Mutations in a minibinder modelled against a Bacillaceae molybdenum cofactor guanylyltransferase

A methionine, set in a loop rich in glycine and arginine, was the most distinctive residue of the site on the target, molybdenum cofactor guanylyltransferase from Bacillaceae. A second loop and several helices completed the surface facing the 88-residue minibinder. No affinities were measured for this work, and all structures and binding outcomes were predictions.

Target sequence: MKIIGIVLAGGMSRRFGRPKAFVVYKEKYFYEWAKEVLRSNTDELVIVSHPDLKKEFERNGEEHIEEDAAPFQGKGPLAGIYTVMKAYEGEWYGVLPCDTPKMTPLIIKKMKDFITEDVEAVVPIINGKYQPLIAMYHKRTESIIGERLAEGDYRVSSLLDRCRVRWVTEKELEVDGEEFENINDETAFQSLLDDGER

Starting binder sequence: SEKIKRYERILASYEEYTRILEELLDLVENGTEEEKEELYKRYPLYGLYYGPSSGYSSSELAAYIRDLLGFNERNYERLKKEYEEAKQ

Predicted structure:
């Protein structure tokens, strides 16, 4: 089973004054933590980037960088996932944003255990909130994503309503759920730093 | 060492984004619309998030950029301390 890892790194954080991907935690950029989380569970890694950031990723030595496919540029995470599915041949695609630096490889490994022949997506539900951007998608969803994008519906819920989803709880993943926390502002980031120093 | 070179690249990146924000702040407070447009051509993401379509008044934008500069400076100082410790 060939798995392509997708790091969603395209967003500026309005609250950081720099791209989220390039916020530094424990000696690494957020995007590098996301790469490490996906690395051991995937056969290839691809960074989805805003065009303005591509040169900065290249200066950091990154070679597998995709921008959203025309005409869907800037249309959100589904466009980024679609672009990678079109450009990189795989059976499954593991998606992770860069704003969840507490995520672990073990959680991704456990999500793989829920892949079966009759599902097209593995999506966590953590404390009642689904996590469609920390998820596994089968190649078969490519055509569904393409149709939603062509119709101007960029919501991930629109995709999930149209495919066979295995919903995975925090209990099935054997976690408390803090690993799924999004770090989106200075207060959250300071809390992350304080906890990490322990 | 690779760790030291890595910190040097990280610090340079923080310095670069601080300079962009400082230039934008100056242009918001003292610049012409043409000067701001030239900055946004160099850094389109800043135009997307802080440009005319952002909905900020000039005073709101200036205050917000000052907050961002504070955040970047605090992180720069933290990383610089880590860098100096790594060199010892």

In the starting model, binder helix 1 lay along target R18, V24 and E27, helix 3 met target M12, R14 and H50, and helix 4 ran past target R15, F16 and F189. Each mutant was made from, and compared with, the best binder so far, termed the baseline.

Applied to the starting binder, I10->F and Y64->E were predicted to be highly beneficial for binding. In helix 1, I10 had packed against target V24 and Y29, and the broader phenylalanine ring also reached target E27 and K28. In helix 4, Y64 had rested on target R14 and hydrogen-bonded to its backbone, whereas glutamate only grazed it. Wider nonpolar coverage and a negative charge near the target's arginines could both have helped, but their shares were not separated. This mutant became the baseline.

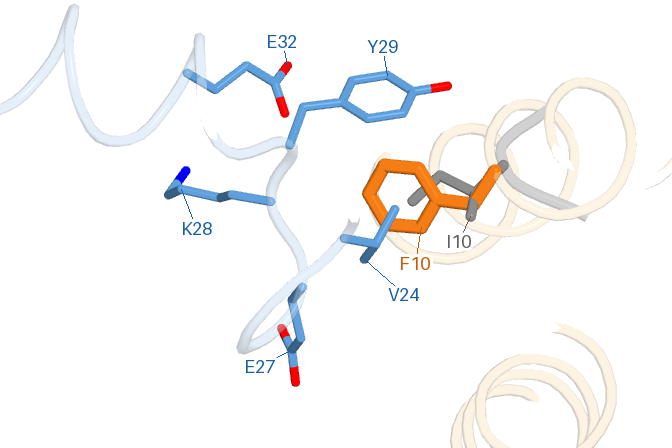
Binder I10->F beside target V24, E27, K28, Y29 and E32, with the old side chain in gray, the new one in orange and target residues in blue. Each close-up shows one of several predicted models, with close polar atoms joined by dashes; a bond that most other predictions lack is treated as absent in the text.

L68->I, in helix 4, improved predicted binding. Leucine had touched target R15, F16 and G17, while isoleucine kept only R15 and G17. Elsewhere, binder L21 gained packing on target G17 and binder L45 lost its packing on target D52. Branching nearer the backbone may have altered how the helix sat against the loop, although the contacts offered no clear explanation. The mutation was carried forward.

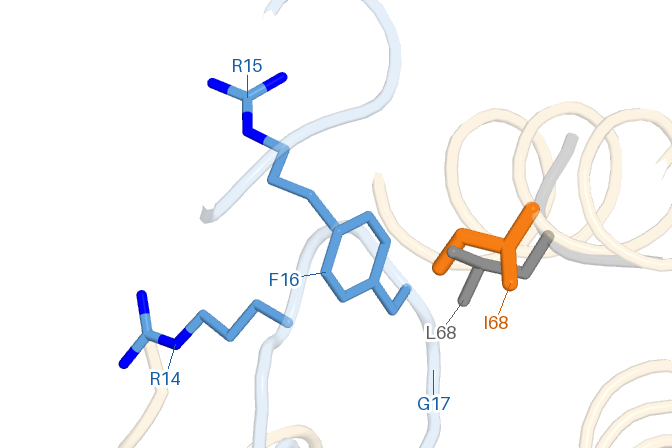
Binder L68->I beside target R14, R15, F16 and G17.

When L21->Y and Y49->F were introduced into the baseline, modelled binding was greatly weakened. L21, in helix 1, had packed on target G17, but tyrosine only brushed G17 and R18. In helix 3, phenylalanine retained the packing of Y49 on target M12 and R14. Binder Y46 lost its hydrogen bond to the target G17 backbone, and binder Y14 and I68 lost packing on target V24 and R15, respectively. A bulky ring at position 21 may have disturbed the close approach that glycine allows, though the missing hydroxyl at 49 could also have mattered. Neither mutation was kept.

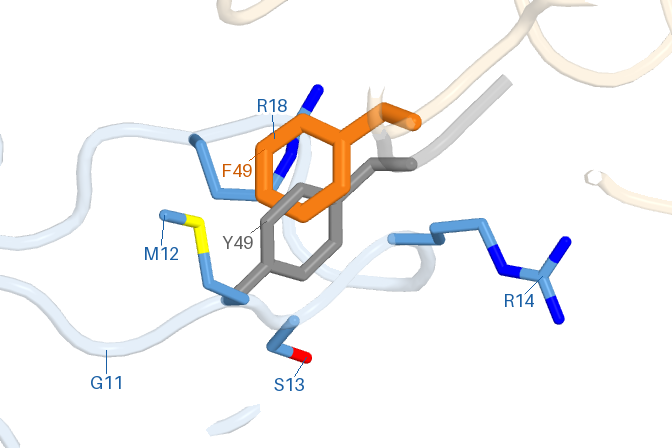
Binder Y49->F beside target G11, M12, S13, R14 and R18.

The N75->Q mutant, modelled in complex with the target, was seemingly a weaker binder. Asparagine at this helix 4 position had scarcely reached target F189, and the longer glutamine packed against it. The added contact did not account for the decline, and N75 was retained.

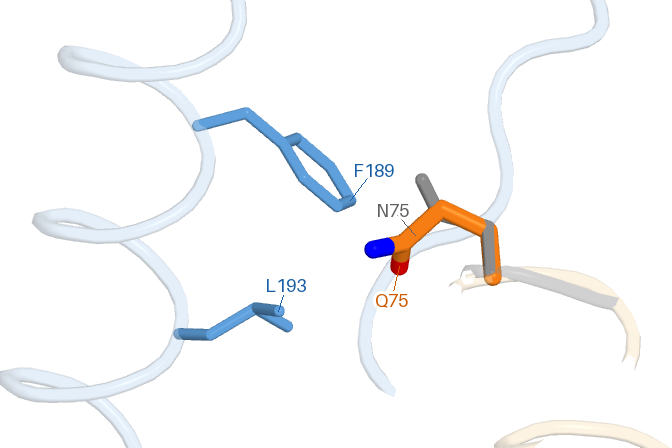
Binder N75->Q beside target F189 and L193.

Together, F10->L, Y14->F and L45->Y were predicted to be severely detrimental to binding. In helix 1, leucine at 10 no longer reached target K28, and phenylalanine at 14 kept target V24 but lost R18. In helix 3, L45 had packed on target H50 and L53 and made a backbone hydrogen bond to D52; tyrosine lay instead against target M12, P19 and L53. The pose shifted, and binder K3 lost its salt bridge to target E27, while binder S13 lost its hydrogen bonds to target R18 and E56. The larger residue at 45 may have displaced the binder, but no single mutation could be blamed, and the baseline stood.

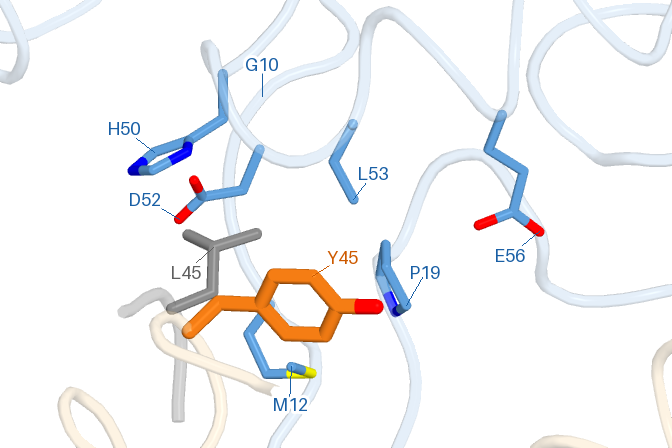
Binder L45->Y beside target G10, M12, P19, H50, D52, L53 and E56.

The combination of L21->F, F71->A and R78->K sharply weakened computed binding. Phenylalanine at 21 still packed on target G17. In helix 4, F71 had lain against target F16, E186 and F189, whereas alanine touched only E186, and lysine at 78 exchanged arginine's packing on target L193 for a salt bridge to E197. Binder N75 gained hydrogen bonds to target E186 and Q190, but binder Y46 again lost its bond to the target G17 backbone. The new polar contacts apparently could not offset the removal of one ring, the addition of another, or both. The mutant was set aside.

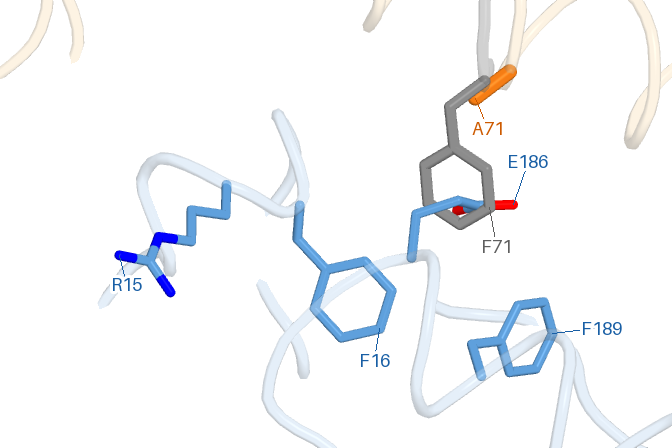
Binder F71->A beside target R15, F16, E186 and F189.

With P44->N and F71->I introduced, predicted binding was much poorer. P44, in helix 3, had packed on target D52, and F71 had contacted the target's F16 and F189 rings. The mutant could not be placed on the target with confidence, so its contacts could not be assessed. Loss of either proline's rigidity or the aromatic packing was a plausible cause, and the baseline was unchanged.

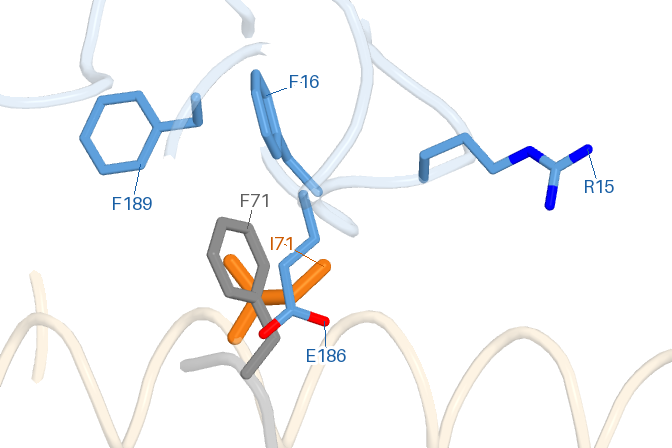
Binder F71->I beside target R15, F16, E186 and F189, with the mutant laid onto the earlier design's pose.

In the model, the Y50->R mutant appeared to be a far weaker binder. Y50, in helix 3, had packed on target M12 and R14 and hydrogen-bonded to the R14 backbone, whereas arginine made no lasting contact. Binder Y46 also lost its hold on target M12 and G17, and binder S13 its bond to target E56. A flexible cation probably suited this arginine-rich loop poorly, having neither tyrosine's flat ring nor a complementary charge. Y50 was kept.

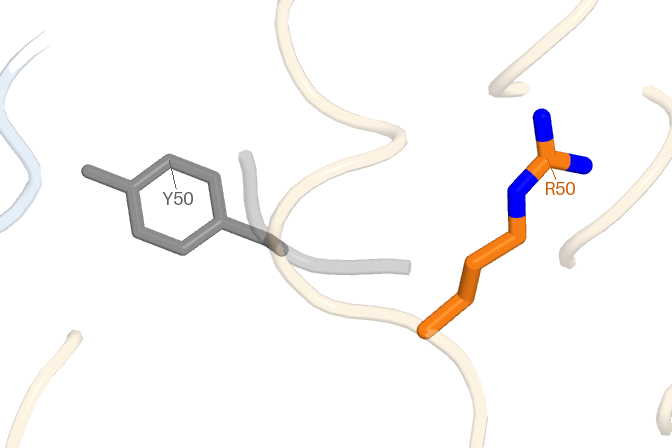
Binder Y50->R, with the old binder laid onto the new pose and no target residue close enough to be drawn.

Applied to the baseline, Y49->D and E64->D were expected to be very harmful to binding. Aspartate at 49 touched target R14 but gave up tyrosine's packing on M12. Aspartate at 64 formed a salt bridge with target R14, where glutamate had only skimmed R14 and R15. Binder N72 lost its hydrogen bond to the target F16 backbone. The result suggested that charge pairing could not replace a ring over the methionine, although neither mutation was tested alone. Both were dropped.

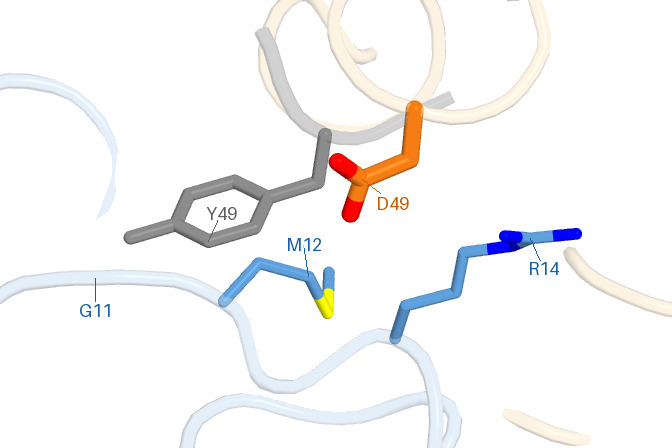
Binder Y49->D beside target G11, M12 and R14.

F10->H weakened predicted binding. Histidine preserved the packing on target V24, E27 and Y29 but, like leucine earlier, missed K28. Binder Y7 gained a hydrogen bond to target E27. The smaller, more polar ring presumably covered this patch less well, and phenylalanine remained in the baseline.

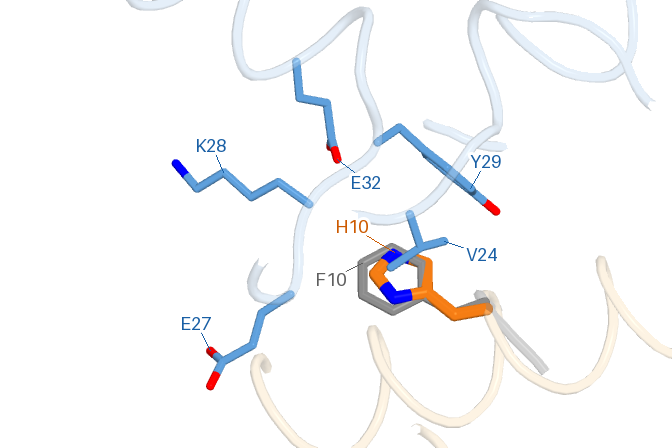
Binder F10->H beside target V24, E27, K28, Y29 and E32.

When Y49->F was paired with F71->T, modelled binding was reduced. Phenylalanine at 49 again kept contact with target M12 and R14, while threonine at 71 touched target E186 but neither F16 nor F189. Binder N75 gained a hydrogen bond to target E186, and binder N72 lost its bond to the target F16 backbone. Lost aromatic packing at 71 was the more evident explanation, though the hydroxyl at 49 could not be excluded. The pair was not adopted.

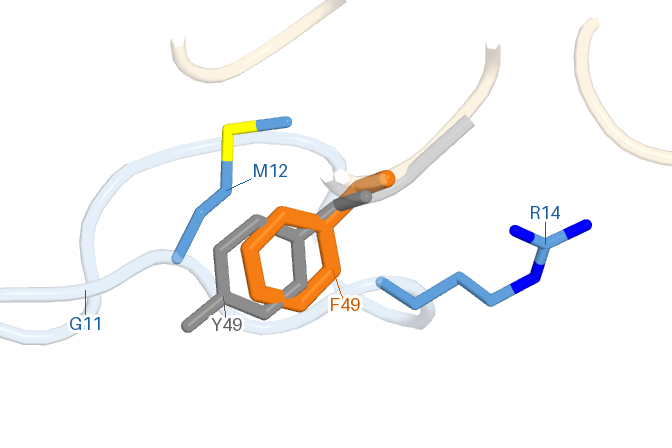
Binder Y49->F beside target G11, M12 and R14.

The R78->N mutant, modelled with the target, was seemingly no different as a binder. Arginine had packed on target L193, and the shorter asparagine made no persistent contact, which implied that this packing contributed little. The baseline was left as it was.

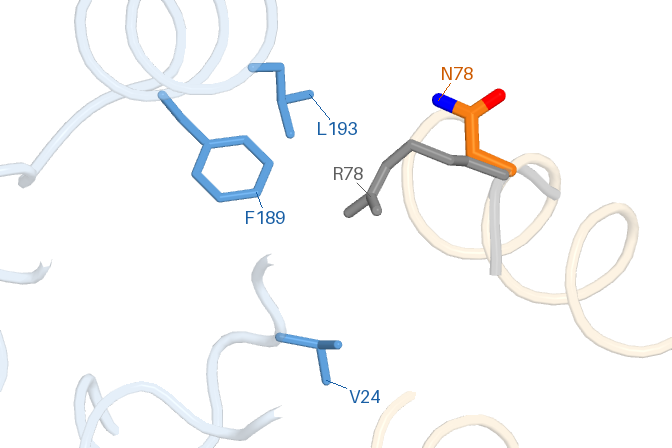
Binder R78->N beside target V24, F189 and L193.

Y50->W was predicted to be detrimental to binding. Tryptophan still packed on target M12 and R14 but lacked tyrosine's hydrogen bond to the R14 backbone. Binder I68 lost contact with target R15 and G17, and binder L45 gained target M12 while losing its backbone bond to D52. Taken with the arginine mutant, this suggested that the position needed both tyrosine's shape and its hydroxyl. Y50 was again retained.

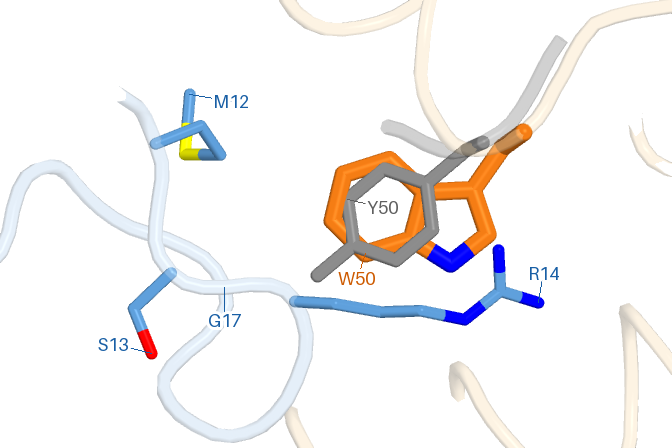
Binder Y50->W beside target M12, S13, R14 and G17.

R19->A, L48->E and R78->E jointly improved computed binding. Position 19, in helix 1, had no stable target contact before or after. In helix 3, glutamate at 48 hydrogen-bonded to target H50, where leucine had made no consistent contact. Glutamate at 78 gave up the packing on target L193, and binder L45 gained packing on target M12. The new hydrogen bond may have helped, as may a more negative binder facing a basic loop, but the mutations were not separated. All three entered the new baseline.

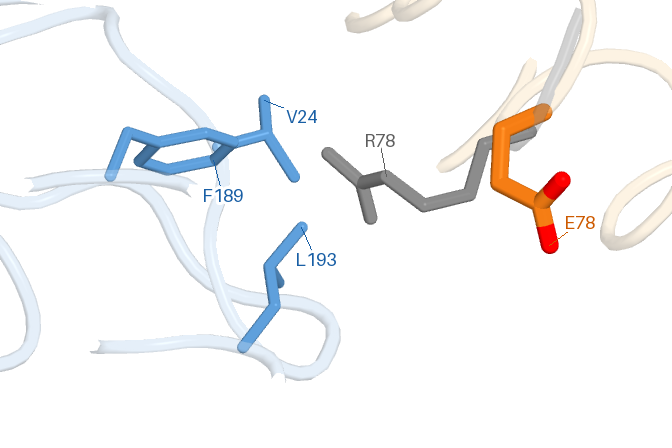
Binder R78->E beside target V24, F189 and L193.

When the reversion I68->L was introduced into this baseline, predicted binding was left essentially unchanged. Leucine restored contact with target F16 alongside R15 and G17, and binder Y50 gained a hydrogen bond to the target G17 backbone. Isoleucine's earlier advantage therefore seemed to depend on the surrounding sequence. I68 stayed in place.

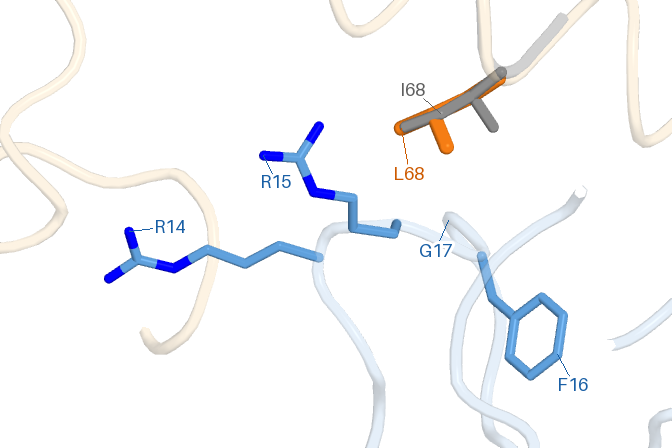
Binder I68->L beside target R14, R15, F16 and G17.

The best design overall carried I10->F, R19->A, L48->E, Y64->E, L68->I and R78->E. It was predicted to bind far better than the starting binder, with a confidently modelled interface in which binder E64 formed a salt bridge with target R15.

Final binder sequence: SEKIKRYERFLASYEEYTAILEELLDLVENGTEEEKEELYKRYPLYGEYYGPSSGYSSSELAAEIRDILGFNERNYEELKKEYEEAKQ

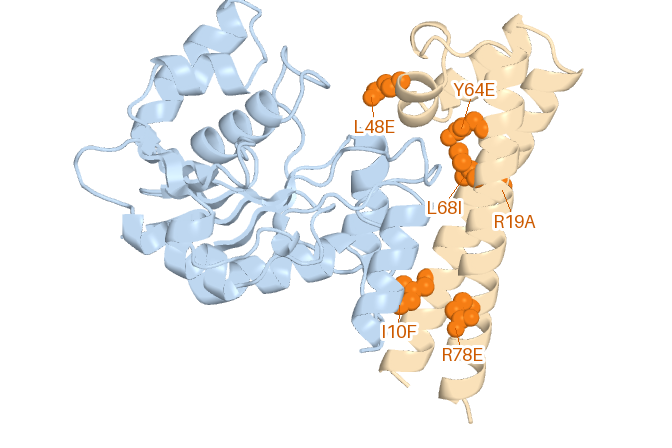
The whole final complex, with the target in pale blue, the binder in pale orange and side chains differing from the start as orange spheres.

The predictions favored a binder that covered the target's M12 to G17 loop with aromatic side chains and hydrogen-bonded to its backbone. Binder Y46, Y49 and Y50 supplied the rings and, with N72, the bonds; at 50, tyrosine outperformed both arginine and tryptophan. On either flank, phenylalanine was favored at binder position 10, against target V24 and Y29, and at 71, against target F16 and F189, although 71 was never changed alone. Leucine or isoleucine served at binder 68, and asparagine was preferred to glutamine at 75. Glutamates at binder 48 and 64, facing target H50 and R15, accompanied predicted gains, while position 78 needed no lasting contact. Mutants with aromatic residues at binder 21 or 45, asparagine at 44 or aspartate at 49 all fared poorly, though always in combination with other mutations. Overall, the models disfavored crowding the loop around target G17 and trading aromatic packing for extra polar contacts.